# Side-chain swaps in a minibinder against a DUF1059 protein

The target was a DUF1059 domain-containing protein from Ignavibacteria.

Target sequence: MMNYQLKCKDLGFDSCDFISTGNSDNELKRKFYFHTMISHEKELKQMAEEKKIELHNLVKRILDNQN

Starting minibinder: GSINVMGWKIISKDEKFAEKFARMISFFFKNEKDFEDFLSDSPDDVKEKYSSKDGSIKIYEMTLNLKDKELNVSLIIDKKNKKIIGKFKLKKLN

Co-folded model of the target and the binder:
Amino acid sequence: MMNYQLKCKDLGFDSCDFISTGNSDNELKRKFYFHTMISHEKELKQMAEEKKIELHNLVKRILDNQN
Amino acid sequence: GSINVMGWKIISKDEKFAEKFARMISFFFKNEKDFEDFLSDSPDDVKEKYSSKDGSIKIYEMTLNLKDKELNVSLIIDKKNKKIIGKFKLKKLN
């Protein structure tokens, strides 16, 4: 069984142990996005635009590599 | 209250939820199309509680486990009017 994962630590949330797991890119992203909405709200409020773009690209790269 | 993001109106009785959801959308999606594509995908991980005959109105429910807490998310998505009505419940786990 293929295990797709998105780890908060790989995405720049160094002190967070959350790992999104699922069977599709969109399942992984949905779980991760809602997790960040609740658990990382302060970071989302303060994060620079360059960091936002970097995070988007990291998510894409990680998901593409798990294909 | 309501907040507009990516061409969508986010509505919640809890104004803080609308702000949180809009911030997350603004953070993770490049543009309206990107967000709409995300909404159009058929989710395997969420419970679809309702879909209108033409698919324009859907109600989704999702549960996330966050170590000591459980987050329940309910969304009413109205694609014709580009409106999302949302509610969060955060529950402590024993």

All structures and binding effects here were computed rather than measured, and may be mistaken.

## K20->H and F29->L

It would seem from the prediction that K20->H with F29->L left affinity lower than in the starting design. In the binder's first helix, K20 had rested on target M37 and formed a salt bridge with target E41. Histidine still reached both, but offered only a hydrogen bond to E41, and binder R23 lost its own salt bridge there. In the following loop, leucine gave up the contact of F29 with target Y33. Either swap could have been responsible.

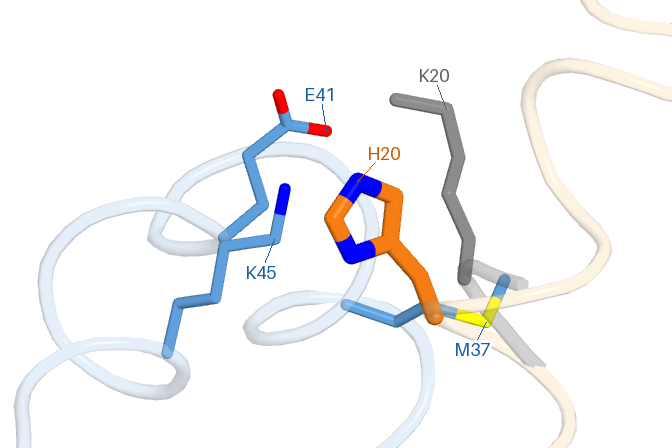
K20->H beside target M37, E41 and K45, with the old side chain in gray, the new one in orange and target residues in blue. Throughout, dashed lines are the polar contacts of just the one model drawn; a bond that most other predictions lack is treated as absent in the text.

## F28->L

The model's best guess was that F28->L weakened binding greatly. From the first helix, the binder's ring had nestled among target F32, Y33, T36 and L55. Leucine kept only Y33 and a backbone hydrogen bond to target H56. Although hydrophobic, it was probably too small to span this patch.

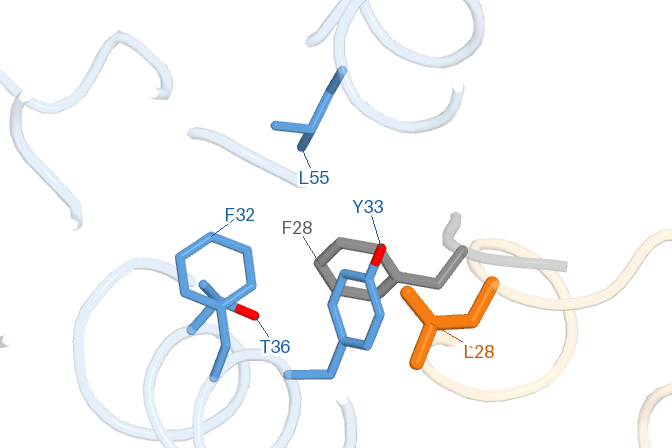
F28->L with target F32, Y33, T36 and L55.

## F21->P and L66->F

The thing to know about F21->P with L66->F is that the pair sharply weakened the predicted interaction. Binder F21 had lain against target F34 and M37, and L66, on the fourth strand, against target F18, H35 and I38. The new design had no reliable placement on the target. Proline lacks the backbone NH that a helix needs, making it a plausible cause, but the bulkier F66 could also have contributed.

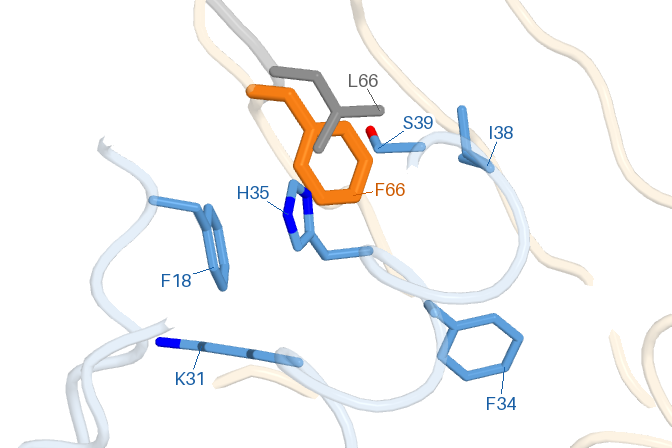
L66->F among target F18, K31, F34, H35, I38 and S39.

## L64->V and L75->Q

Together, L64->V and L75->Q were expected to weaken the complex. On the fourth strand, binder L64 had touched target K31 and F34, whereas the shorter valine reached only F34. Glutamine put a polar group on the fifth strand and merely grazed target I38. The binder shifted, and its D45 lost a salt bridge to target R30. The effects of the two swaps could not be separated.

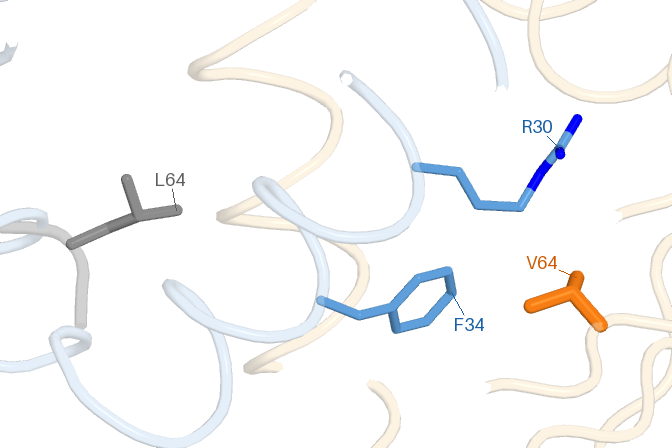
L64->V near target R30 and F34, with the old binder laid onto the new pose.

## F27->K

It would seem that F27->K left predicted affinity about where it was. In the first helix, binder F27 had contacted target L44, M47, K52 and L55. Lysine lost L55 but lay along the others and hydrogen-bonded to the backbone of L44 and M47. Its carbon chain and polar tip apparently made up for the ring in this setting. The starting design remained the running best.

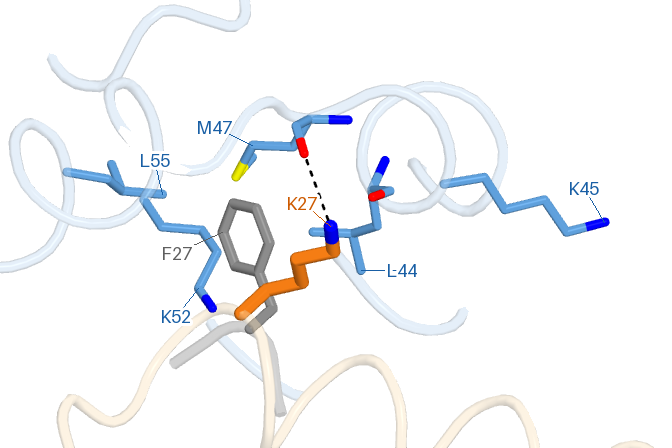
F27->K with target L44, K45, M47, K52 and L55.

## K30->A

The computed verdict was that K30->A weakened binding. From the loop after the first helix, binder K30 had leaned on target H56, and alanine made no lasting contact. The lost reach may have mattered, as may the change in the loop's charge.

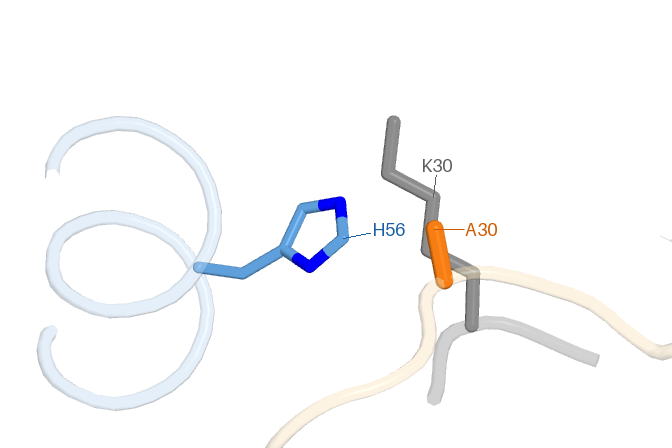
K30->A beside target H56.

## M62->F

The main point about M62->F is that it strengthened the predicted interaction, and this design became the running best. On the fourth strand, both side chains touched target R30 and F34. A rigid, flat ring probably fitted between the arginine and the aromatic residue better than flexible methionine did. Nearby, binder L64 gained target H35, although binder K30 lost target H56.

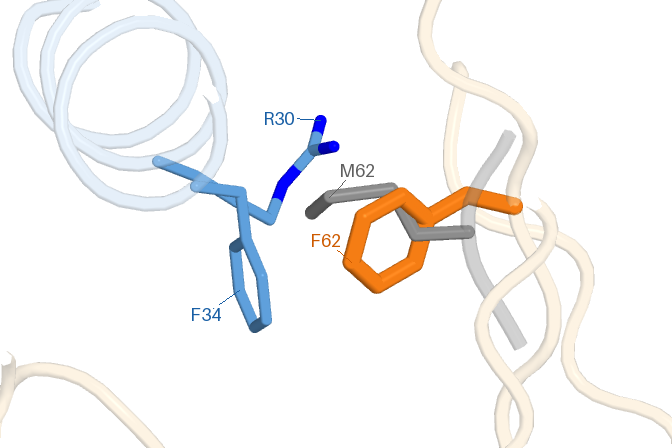
M62->F against target R30 and F34.

## F28->Y

F28->Y was expected to leave the complex essentially unchanged. The binder's tyrosine kept ring contacts with target F32 and Y33 and turned the contact with target T36 into a hydrogen bond. Such a bond may only repay the cost of taking a hydroxyl out of water. The running best kept F28.

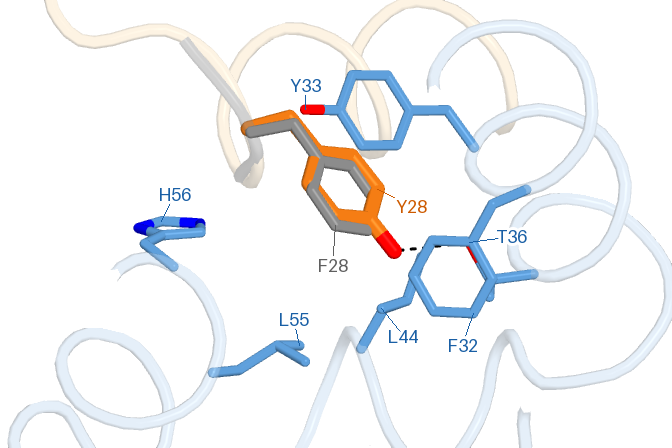
F28->Y with target F32, Y33, T36, L44, L55 and H56.

## S26->G and F28->Y

It would seem that S26->G with F28->Y left predicted affinity higher, and both swaps entered the running best. Binder Y28 again hydrogen-bonded to target T36 and touched Y33, though not F32. At position 26 of the same helix, serine and glycine alike only brushed target K52. On the fourth strand, binder L64 gained target R30 as F62 lost it, and L66 gained target K31. Since tyrosine alone had been neutral, glycine appeared to help, at least in its company, perhaps by letting the helix settle differently.

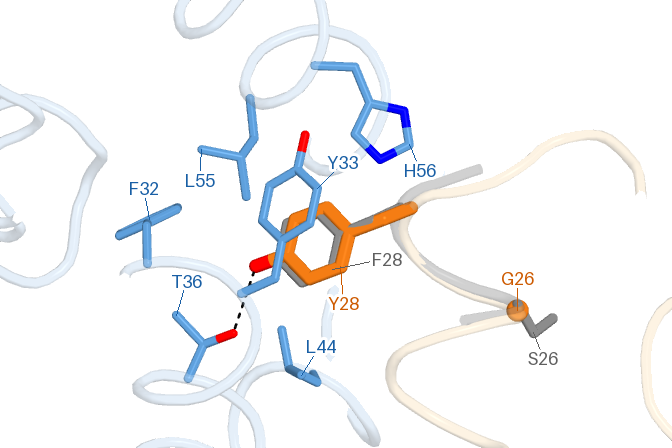
F28->Y and S26->G, shown with target F32, Y33, T36, L44, L55 and H56.

## K20->Y

The model's guess was that K20->Y weakened binding severely, and no dependable bound arrangement emerged. Binder K20 had combined a carbon chain against target M37 with a positive charge at target E41. Tyrosine could not supply that charge, and its ring may have been too bulky. Like the earlier histidine design, this suggested that the site preferred a long, positive side chain.

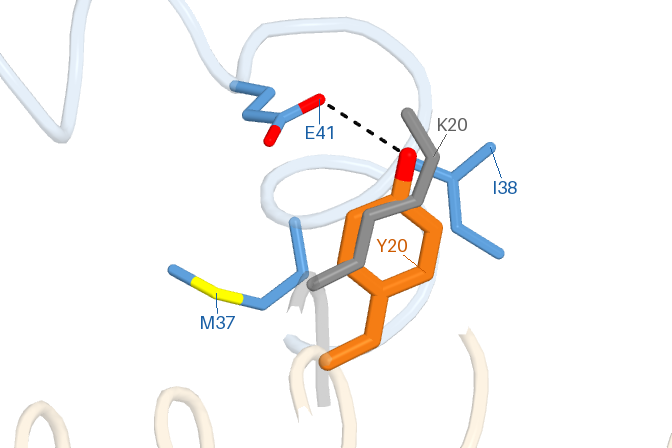
K20->Y near target M37, I38 and E41.

## L39->F

The thing to know about L39->F is that it left the predicted interaction much as before. In the binder's second helix, leucine had only skimmed target R30, while phenylalanine reached target F34. That residue already had several binder partners, so another perhaps added little. The swap was not kept.

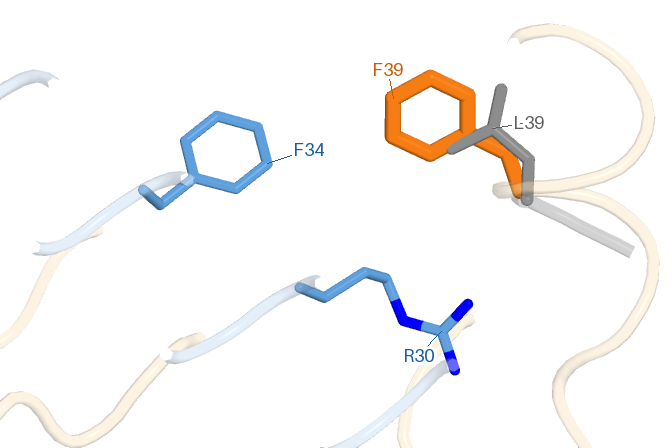
L39->F beside target R30 and F34.

## L66->F and L90->P

The pair L66->F and L90->P was expected to weaken the complex greatly. Binder L66 had touched target F18, K31 and H35, but phenylalanine left them for target I38. On the sixth strand, proline lost the contact of L90 with I38 and may have disturbed the sheet's hydrogen bonding. Both designs containing F66 also contained a new proline, so the ring's own effect remained unknown.

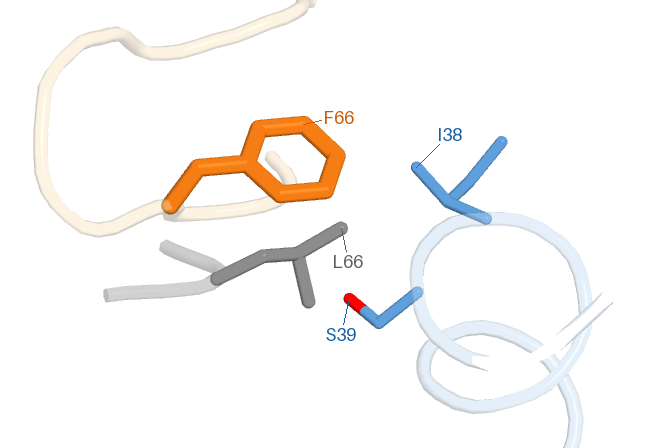
L66->F near target I38 and S39, with the old binder laid onto the new pose.

## E32->L

It would seem that E32->L raised predicted affinity, and it joined the running best. Neither side chain at this position in the binder's second helix held a contact with the target. Elsewhere, binder F27 gained target H56, Y28 regained target F32, and F38 touched target N26. Leucine may have steadied the binder's own fold, but the contacts did not establish a cause.

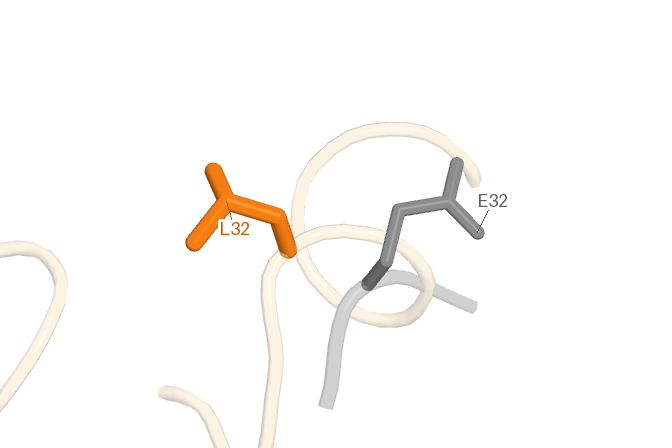
E32->L, with no target residue close enough to be drawn.

## L90->W

By the model's estimate, L90->W weakened binding. The binder's tryptophan touched target I38, as leucine had. Binder F17 also reached I38, but L71 on the fifth strand lost it, and Y28 lost target F32. The large ring seemed to displace a neighbor without finding a new partner.

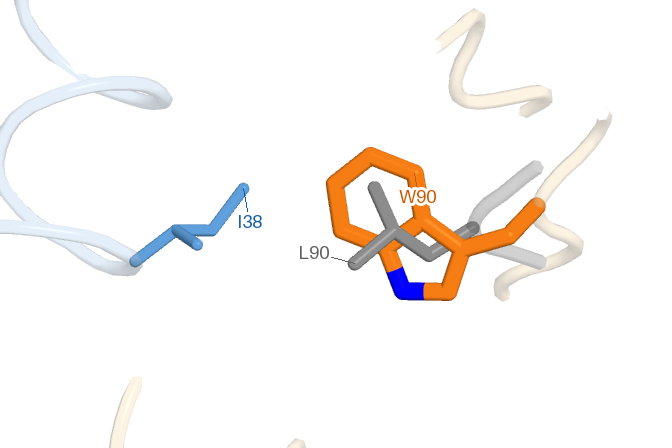
L90->W against target I38.

## F27->K on the updated binder

The key point about F27->K this time is that it greatly weakened the predicted interaction, leaving no trustworthy bound structure. Binder F27 now touched target H56 as well as L44, M47, K52 and L55, and its backbone hydrogen-bonded to H56. The intervening swaps may have made this region less able to accommodate a charge. A swap tolerated in one background evidently needed retesting in another.

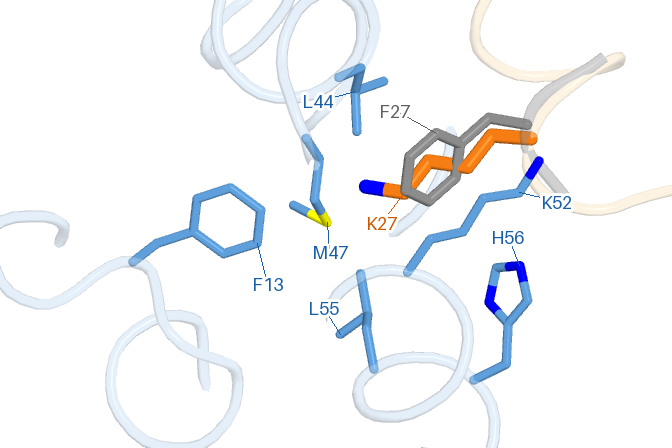
F27->K laid onto the earlier design's pose, with target F13, L44, M47, K52, L55 and H56.

## F27->I

F27->I was expected to leave the complex about as strong as before. Isoleucine retained only target L44 and K52, while neighboring binder Y28 took over target L55. An uncharged, hydrophobic side chain apparently sufficed when its neighbor could compensate. The running best kept F27.

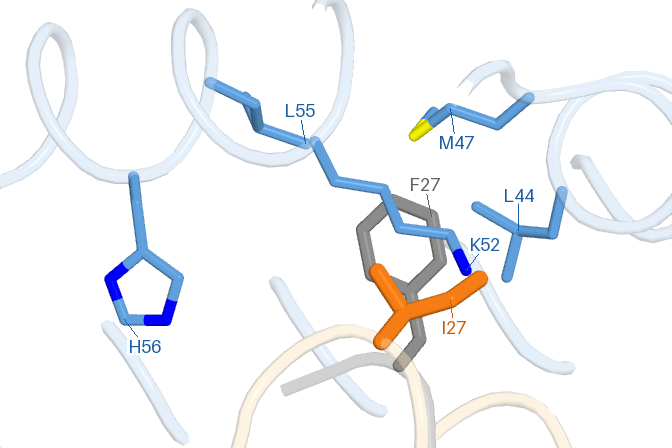
F27->I with target L44, M47, K52, L55 and H56.

## F27->W and L64->F

It would seem that F27->W with L64->F left predicted affinity far lower. Binder W27 kept target L44, M47, K52 and L55 but lost H56, its backbone bonding to K52 instead. Binder F64 touched target R30, K31 and F34, just as leucine had. Meanwhile, binder Y28 lost target F32, and S42 lost its hydrogen bonds to target N26 and R30. The added bulk may have unseated the binder, though neither swap could be singled out.

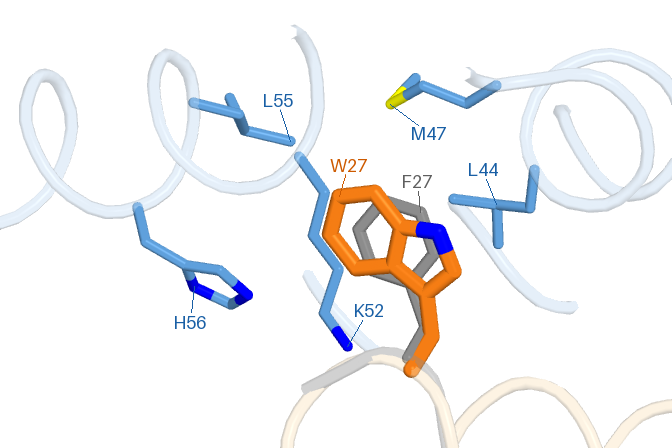
F27->W with target L44, M47, K52, L55 and H56.

## L90->F

The model's guess was that L90->F weakened binding. Like tryptophan, phenylalanine kept target I38 while binder L71 lost it. Binder K20 also slipped off target M37. The shared loss with both rings suggested that this site had room for leucine but was crowded by anything much larger.

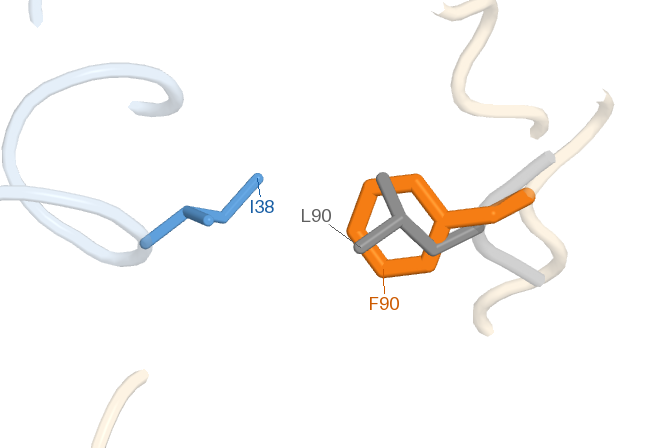
L90->F against target I38.

## F29->L

The thing to know about F29->L alone is that it greatly weakened the predicted interaction. The binder's loop again lost target Y33, probably because leucine lacked the reach and flat face of a ring. Binder S42 also lost target N26, and F62 lost target R30. This swap could therefore have contributed to the earlier decline with K20->H.

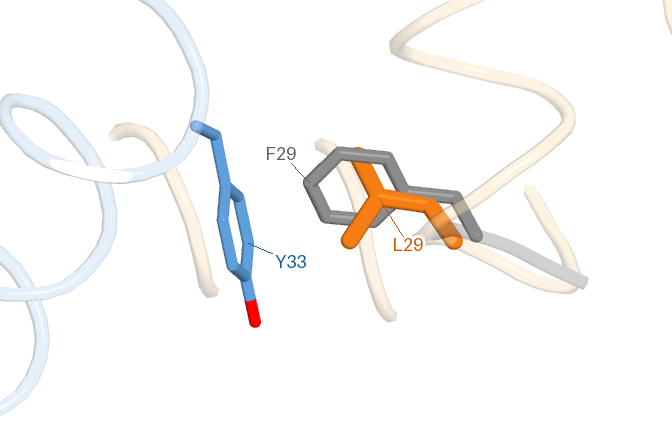
F29->L beside target Y33.

## What the target wanted from a binder

The best design overall carried S26->G, F28->Y, E32->L and M62->F. It was predicted to bind far better than the starting design, with a confidently modelled interface.

Final minibinder: GSINVMGWKIISKDEKFAEKFARMIGFYFKNLKDFEDFLSDSPDDVKEKYSSKDGSIKIYEFTLNLKDKELNVSLIIDKKNKKIIGKFKLKKLN

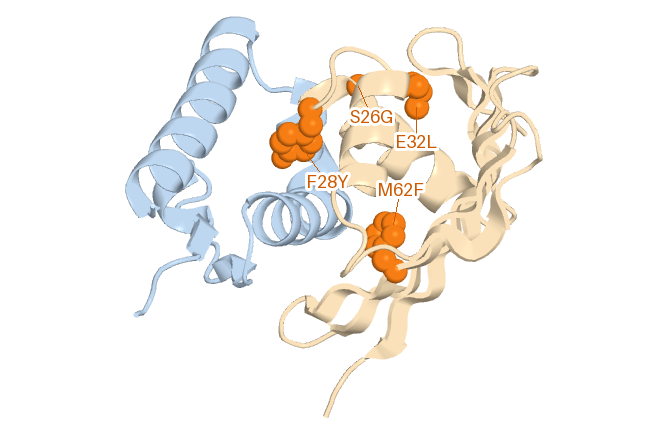
The whole final complex, with the target in pale blue, the binder in pale orange and the side chains that differ from the start as orange spheres.

The predictions favored a hydrophobic binding face rich in rings. Binder positions 28 and 29 needed aromatic side chains against target Y33, with either phenylalanine or tyrosine serving at 28. Position 62 preferred phenylalanine to methionine beside target R30 and F34. Binder F21 and M24 covered target F34 and M37, although their individual importance was not tested. Position 27 accepted phenylalanine or isoleucine near target L44 and K52.

Around this core, the predictions favored lysine at binder position 20 to pair with target E41, and lysine over alanine at 30. Leucine suited position 90 against target I38, and no design that replaced L64 or L66 did better. Leucine at 32, and glycine at 26 alongside Y28, seemed to help indirectly.

The predictions argued against shrinking the rings at binder positions 28 and 29, enlarging position 90, removing the charge at 20, or placing lysine at 27 in the improved binder. Prolines in the contacting helix or strands, and extra bulk at 27 and 64, also looked risky, though these were tested only in paired swaps.